The target is a DUF6415 family natural product biosynthesis protein from Streptomyces, possibly one domain of it. The binder is a 71-residue minibinder with four strands and a helix. Structures and changes in binding are all computed here; nothing has been measured.

Target sequence: MSTSLIQEVESALYLARYEPTGERADQLRARLRERIEEFIEPASRYVDALPDNRARDVATSTVTYAGRLVTMAGPFDPVAELRLLAGSAEAVSVYAAPRDRTPRMRE

Starting binder: DDEYDEAYIIPLKNNNAIFLFVSVDDEGNIWIEKVSIFKGVKFIRLNEYKGIKLKSDEELDKVIEKIKKLL

Predicted structure:
């Protein structure tokens, strides 16, 4: 995971606790939405290439949820939005930059 | 930072959610690396699940159902 995304996620959790509204929080929410939007296409390509199994179903659900989150018009609770955007950006990043490992067996 | 193979987002009622990150070893075992729940505006990291080794998707599903009972 890039150091920039790690820093943004940690900042979001900090702002959600201490300063969930205001310019810094607004900028970070916008930045995290940009991250998710950036990740959707490469994550979707990776997911579409997976074998039709549970791992693909899980990945599809994760990417779908994140895509829906960024297209929703609100209103959101400002604390919940920061936390959901941060968690979703981190989750989708798993599929946008996947590890080079043997896929697990689904039994 | 840890590397993850799969990330679960499990949306629930009232804007609650479970975020679950796992890795998979060469034998196909599933290792829980991080679990967070969002209960309304509250964020809760469930550290007791980190490092748990599961042998199947069925075992993982049982853990998920147990976590859902907290919400």
């Amino acid at each position: 995971m890039s150091t920039s995304l790690i820093q943004e996620v940690e900042s979001a959790l900090y702002l959600a606790r201490y300063e969930p509204t205001g310019e810094r929080a607004d900028q970070l929410r916008a930045r995290l939405r940009e991250r998710i939007e950036e990740f959707i296409e490469p994550a979707s390509r990776y997911v579409d290439a997976l074998p039709d199994n549970r791992a693909r179903d899980v990945a599809t659900s994760t990417v779908t949820y994140a895509g829906r989150l960024v297209t929703m018009a609100g209103p959101f609770d400002p604390v919940a939005e920061l936390r959901l955007l941060a968690g979703s950006a981190e989750a989708v990043s798993v599929y946008a930059a996947p590890r080079d490992r043997t896929p697990r067996m689904r039994e | 930072d840890d590397e993850y193979d799969e990330a679960y987002i499990i949306p629930l009622k009232n804007n609650n959610a479970i975020f679950l990150f796992v890795s998979v070893d060469d034998e196909g075992n599933i290792w829980i690396e991080k679990v967070s729940i969002f209960k309304g505006v509250k964020f809760i990291r469930l550290n007791e699940y980190k490092g748990i080794k599961l042998k199947s998707d069925e075992e993982l599903d049982k853990v998920i159902e147990k976590i859902k009972k907290l919400l």

The starting design sits against a largely helical surface. The binder's I9 and F21 cover an apolar patch that includes the target's Y65, A91 and V94. Around it lie many target arginines, met by binder acids: E3 and D5 at R99, E6 at R104 and R106, D57 and D61 at R54. At another edge, the binder's F38 and F43 lie against the target's R83. This design is the first reference; a mutation that comes out ahead is kept and makes the next one.

### Step 1: E6K

On the first strand, E6 forms salt bridges with the target's R104 and R106. What happens if its charge is reversed? Computed binding goes down, and the reference stays. K6 makes only marginal contact with V94 and Y95. The likely reason is charge: lysine cannot pair with arginines, and they repel it.

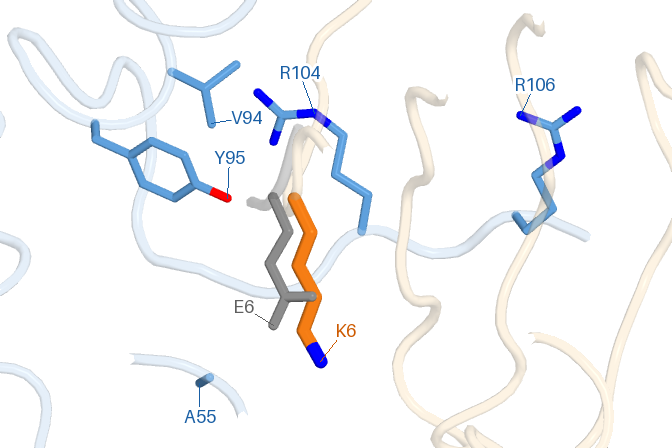
Close-up of E6K, with the old side chain gray, the new one orange and the target's A55, V94, Y95, R104 and R106 blue. Dashes in these pictures mark polar contacts in a single prediction; some don't hold up in repeat predictions, and the text doesn't count them.

### Step 2: F21M

F21, on the second strand, lies against the target's E90, A91 and V94. Can a flexible, unbranched side chain replace the ring? The mutation comes out behind in the prediction and is dropped. M21 still reaches E90 and A91 but loses V94, perhaps because it fills this apolar patch less well than phenylalanine.

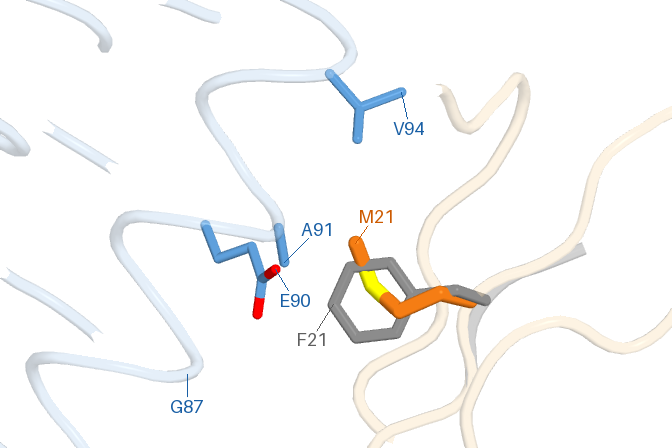
Close-up of F21M with the target's G87, E90, A91 and V94.

### Step 3: E3R

E3, in the loop before the first strand, holds the target's R99 through a salt bridge and a backbone hydrogen bond. Does swapping acid for base break something essential? Computed binding hardly moves, so the reference is unchanged. R3 has no lasting contact with the target, as expected when arginine faces arginine. The flat result suggests that E3's contacts contribute little to the prediction.

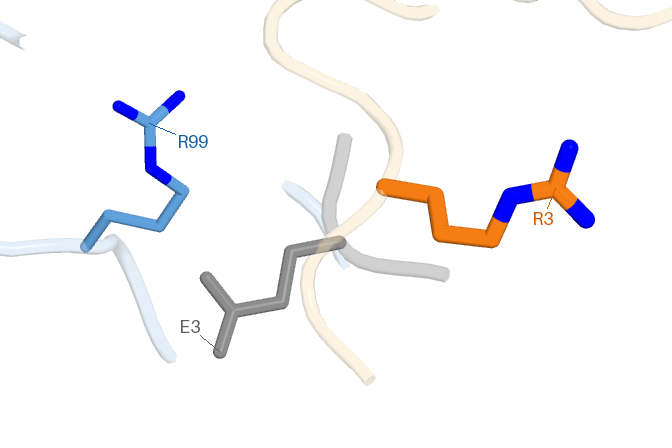
Close-up of E3R with the target's R99.

### Step 4: F43L

On the fourth strand, F43 rests on the target's R83. Would a smaller, non-aromatic side chain do as well? It does better: computed binding goes up, and F43L joins the reference. L43 now meets the target's L13, as does the neighboring F38, and G40's backbone gains a hydrogen bond to R83. The likely gain is apolar contact between leucines.

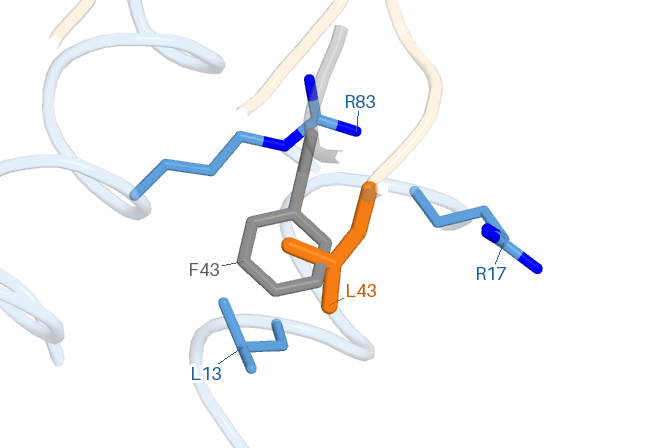
Close-up of F43L with the target's L13, R17 and R83.

### Step 5: D25T and L60V

D25, at the end of the second strand, contacts the target's R104 through its backbone; L60, on the helix, only grazes R106. Do two trims at this margin matter? Not noticeably: the prediction is level, and neither mutation is carried forward. T25 and V60 both lack a stable contact with the target. What they replace was slight, which may be why so little changes.

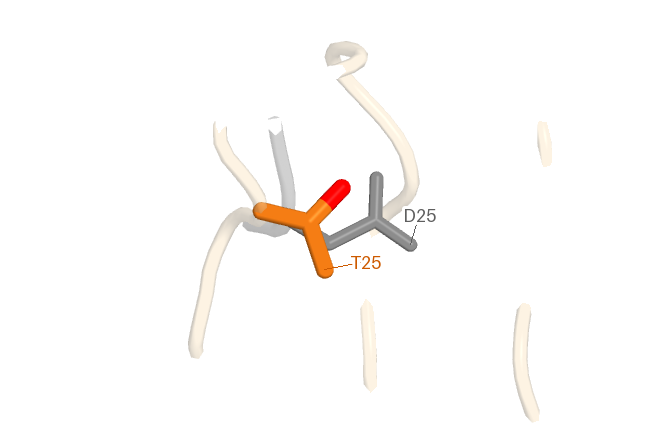
Close-up of D25T, where no target residue is close enough to be drawn.

### Step 6: D5Y and F21I

D5, on the first strand, pairs with the target's R99, while F21 covers E90, A91 and V94. Can the binder give up an acid and an aromatic ring together? Computed binding drops sharply, and the reference stands. The model no longer places the binder reliably, so there are no new contacts to interpret. Losing a charge pair and apolar surface at once could explain this, but the two effects cannot be separated.

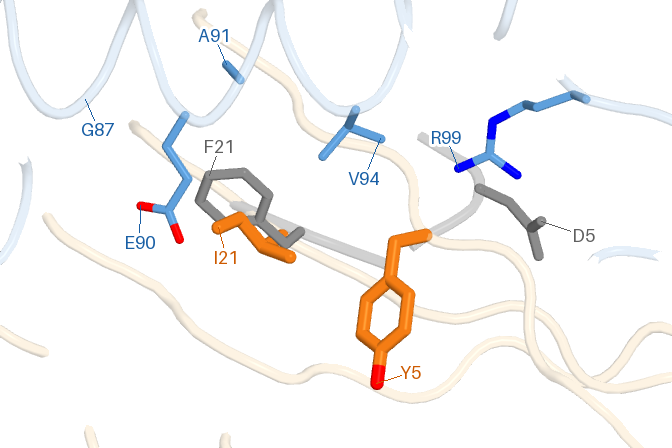
Close-up of D5Y and F21I with the target's G87, E90, A91, V94 and R99.

### Step 7: A7I and R45K

A7, on the first strand, nestles against the target's A91 and V94, and its backbone bonds to T62 and Y95. R45, on the fourth strand, scarcely meets L13. Does a bulkier residue at 7 help, alongside a conservative swap at 45? The pair comes out behind and is set aside. I7 keeps the backbone bonds and even adds contacts with T62 and Y95, while K45 has no stable contact. The contact list does not explain the loss; crowding by the larger isoleucine is one possibility.

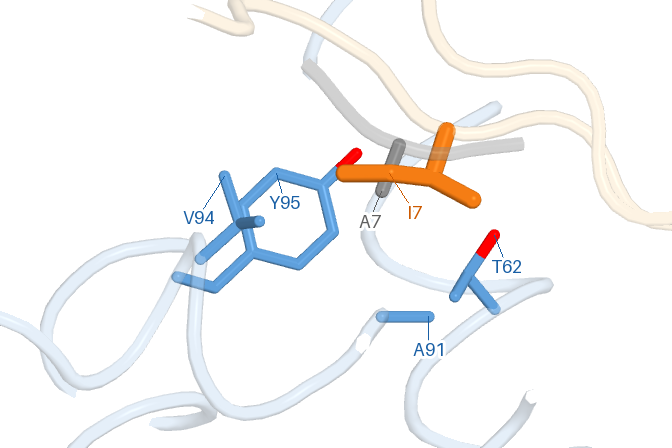
Close-up of A7I with the target's T62, A91, V94 and Y95.

### Step 8: A17W

A17, on the second strand, just brushes the target's Y65 and L84. Is there room for the largest side chain of all? There is, yet computed binding stays about where it was, and the reference keeps its alanine. W17 lies on Y65, L69 and L84. Small contact shifts elsewhere, some gained and some lost, may offset that added surface.

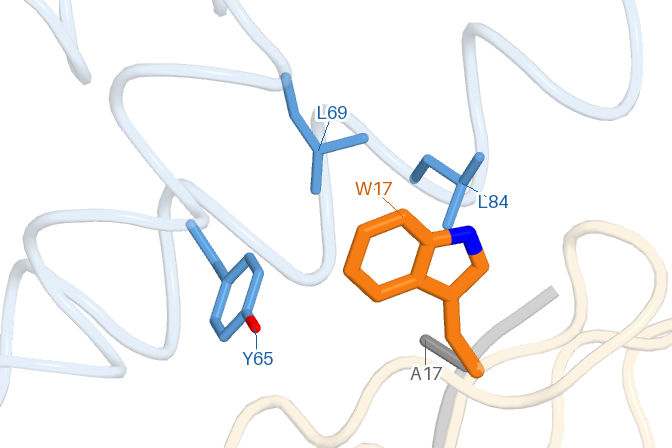
Close-up of A17W with the target's Y65, L69 and L84.

### Step 9: E6K, on the current reference

In the current reference, E6 touches the target's A55 and pairs with R106. Does lysine fare differently now that L43 is in place? No: the prediction again falls, and E6 stays. K6 is once more left with faint contact at V94 and Y95, and the salt bridge is gone. Charge remains the simplest explanation.

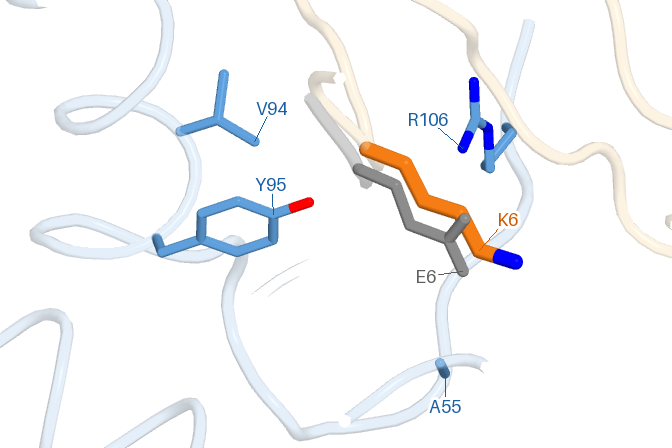
Close-up of E6K with the target's A55, V94, Y95 and R106.

### Step 10: D1S and K42D

D1, at the start of the chain, has no stable contact; K42, on the fourth strand, barely meets the target's R83. What if the first loses its charge and the second reverses it? Together they come out ahead, and both enter the reference. S1 settles on V94 and forms a backbone-to-backbone hydrogen bond with A97, while D42 forms a salt bridge with R17. An acid suits this arginine-rich edge, though the pair's gain cannot be divided between them.

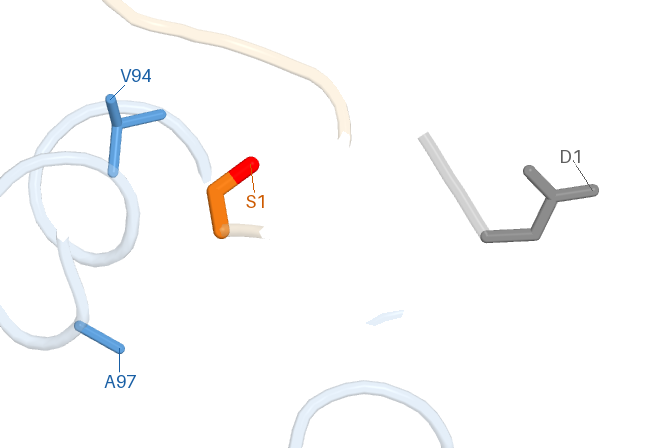
Close-up of D1S, the old binder laid onto the new pose, with the target's V94 and A97.

### Step 11: S1D and F38L

This step returns position 1 to aspartate and trims F38, a third-strand residue resting on the target's L13 and R83. Can the reference spare both S1's contacts at V94 and A97 and the ring at 38? Computed binding goes down, and neither mutation is kept. D1 loses both contacts; L38 keeps R83 and trades L13 for L84. Either change might be responsible.

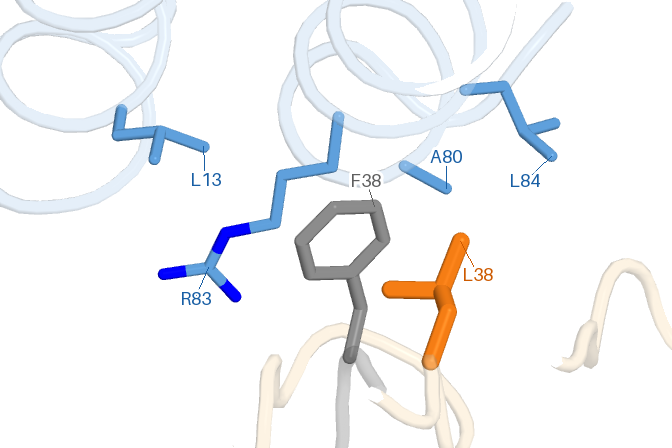
Close-up of F38L with the target's L13, A80, R83 and L84.

### Step 12: S1E and I9N

S1 still holds V94 and A97, and I9, on the first strand, covers the target's T62, Y65, S88 and A91. Will a new acid at 1 make up for a polar residue at 9? The prediction falls a long way, and the reference stays. E1 pairs with R99, but D5 loses that same partner; N9 keeps only T62 and Y65. Polar asparagine probably suits this apolar patch poorly, though S1E may share the blame.

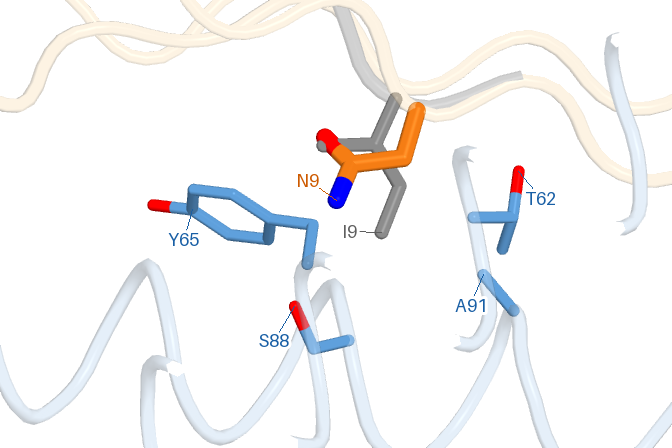
Close-up of I9N with the target's T62, Y65, S88 and A91.

### Step 13: F38L

Here the change at 38 stands alone, with F38 starting on the target's L13 and R83. Is leucine as good here as it was at 43? It is not: computed binding goes down, and F38 remains. L38 touches R83 and L84 but not L13. The smaller side chain probably covers less of the surface.

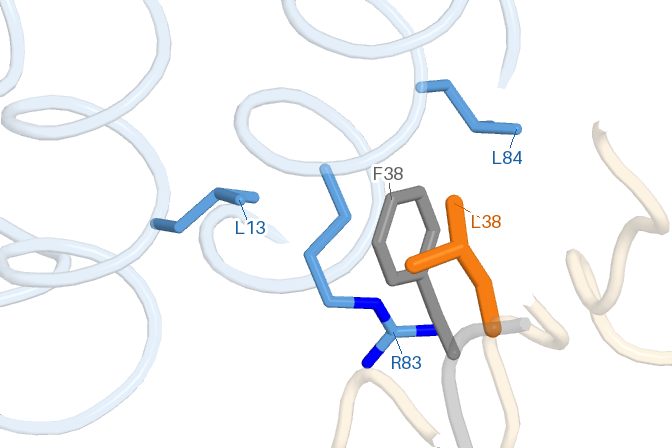
Close-up of F38L with the target's L13, R83 and L84.

### Step 14: V41I

V41 sits in the loop before the fourth strand, its backbone bonded to the target's R83. Does one more carbon on its side chain matter? The two designs are predicted to be near equals, and valine stays. I41 keeps the same backbone bond, which does not depend on the side chain and may explain the tie.

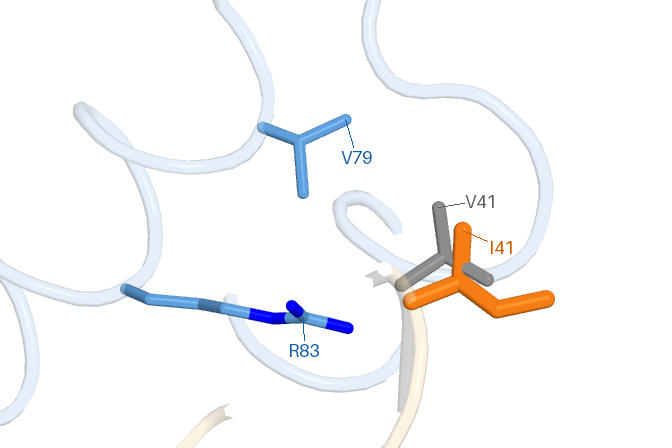
Close-up of V41I with the target's V79 and R83.

### Step 15: A17T

A17 still only skims the target's Y65 and L84. Would a modest, partly polar side chain find more to do than tryptophan did? Again there is no real difference, and A17 is retained. T17 rests on L84, while elsewhere E6 gains a salt bridge with R106 and D42 loses its own with R17. These changes may cancel out.

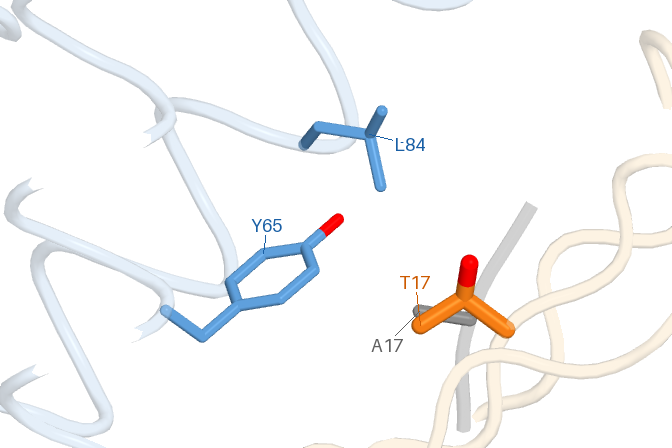
Close-up of A17T with the target's Y65 and L84.

### Step 16: L12E

L12, at the end of the first strand, has no stable contact with the target. Can a mutation that touches nothing matter? Computed binding goes up, and L12E is kept. E12 has no stable contact either. Elsewhere, Y8 gains a hydrogen bond to R54 and I9's backbone gains one to T62, while D42's bond with R17 disappears. The contacts do not show why the design improves.

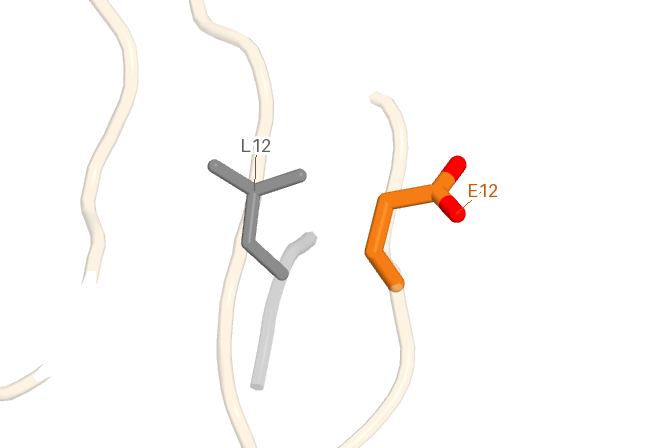
Close-up of L12E, where no target residue is close enough to be drawn.

### The final design

The last reference is the overall best, predicted to bind far better than the start. It carries D1S, L12E, K42D and F43L, and its pose is modelled with confidence.

Final binder: SDEYDEAYIIPEKNNNAIFLFVSVDDEGNIWIEKVSIFKGVDLIRLNEYKGIKLKSDEELDKVIEKIKKLL

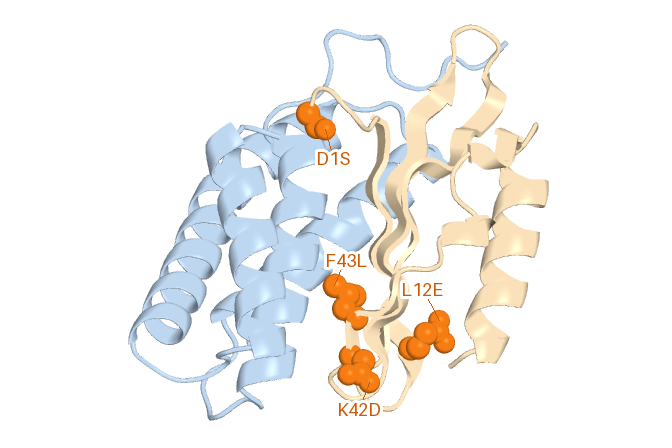
The whole final complex, target pale blue and binder pale orange, with the side chains that differ from the start as orange spheres.

### What this target wants from a binder

The predictions favor an apolar center ringed by acids. At the center, F21 covers the target's E90, A91 and V94; methionine is worse there, and isoleucine failed only alongside D5Y. I9 should probably stay apolar, though its asparagine test also changed position 1. A7 sits in the same patch, and its one larger replacement, tested with R45K, did not help.

Near the target's R83, shape matters residue by residue: position 38 favors phenylalanine, position 43 leucine.

Around the rim, the target's arginines call for acids. E6 is the clearest case, since lysine loses there twice. D5, D57 and D61 also form salt bridges in the final model, as does D42, now with R83, but their separate worth is untested. Not every acid counts equally: E3 can become arginine at little predicted cost. Serine at position 1 arrived in a winning pair, so its own share is unknown.

Positions 17 and 41 tolerate the changes tried, so they offer little to gain. The things to avoid are basic residues facing the arginines, polar ones in the apolar center, and the assumption that more contact always means better predicted binding.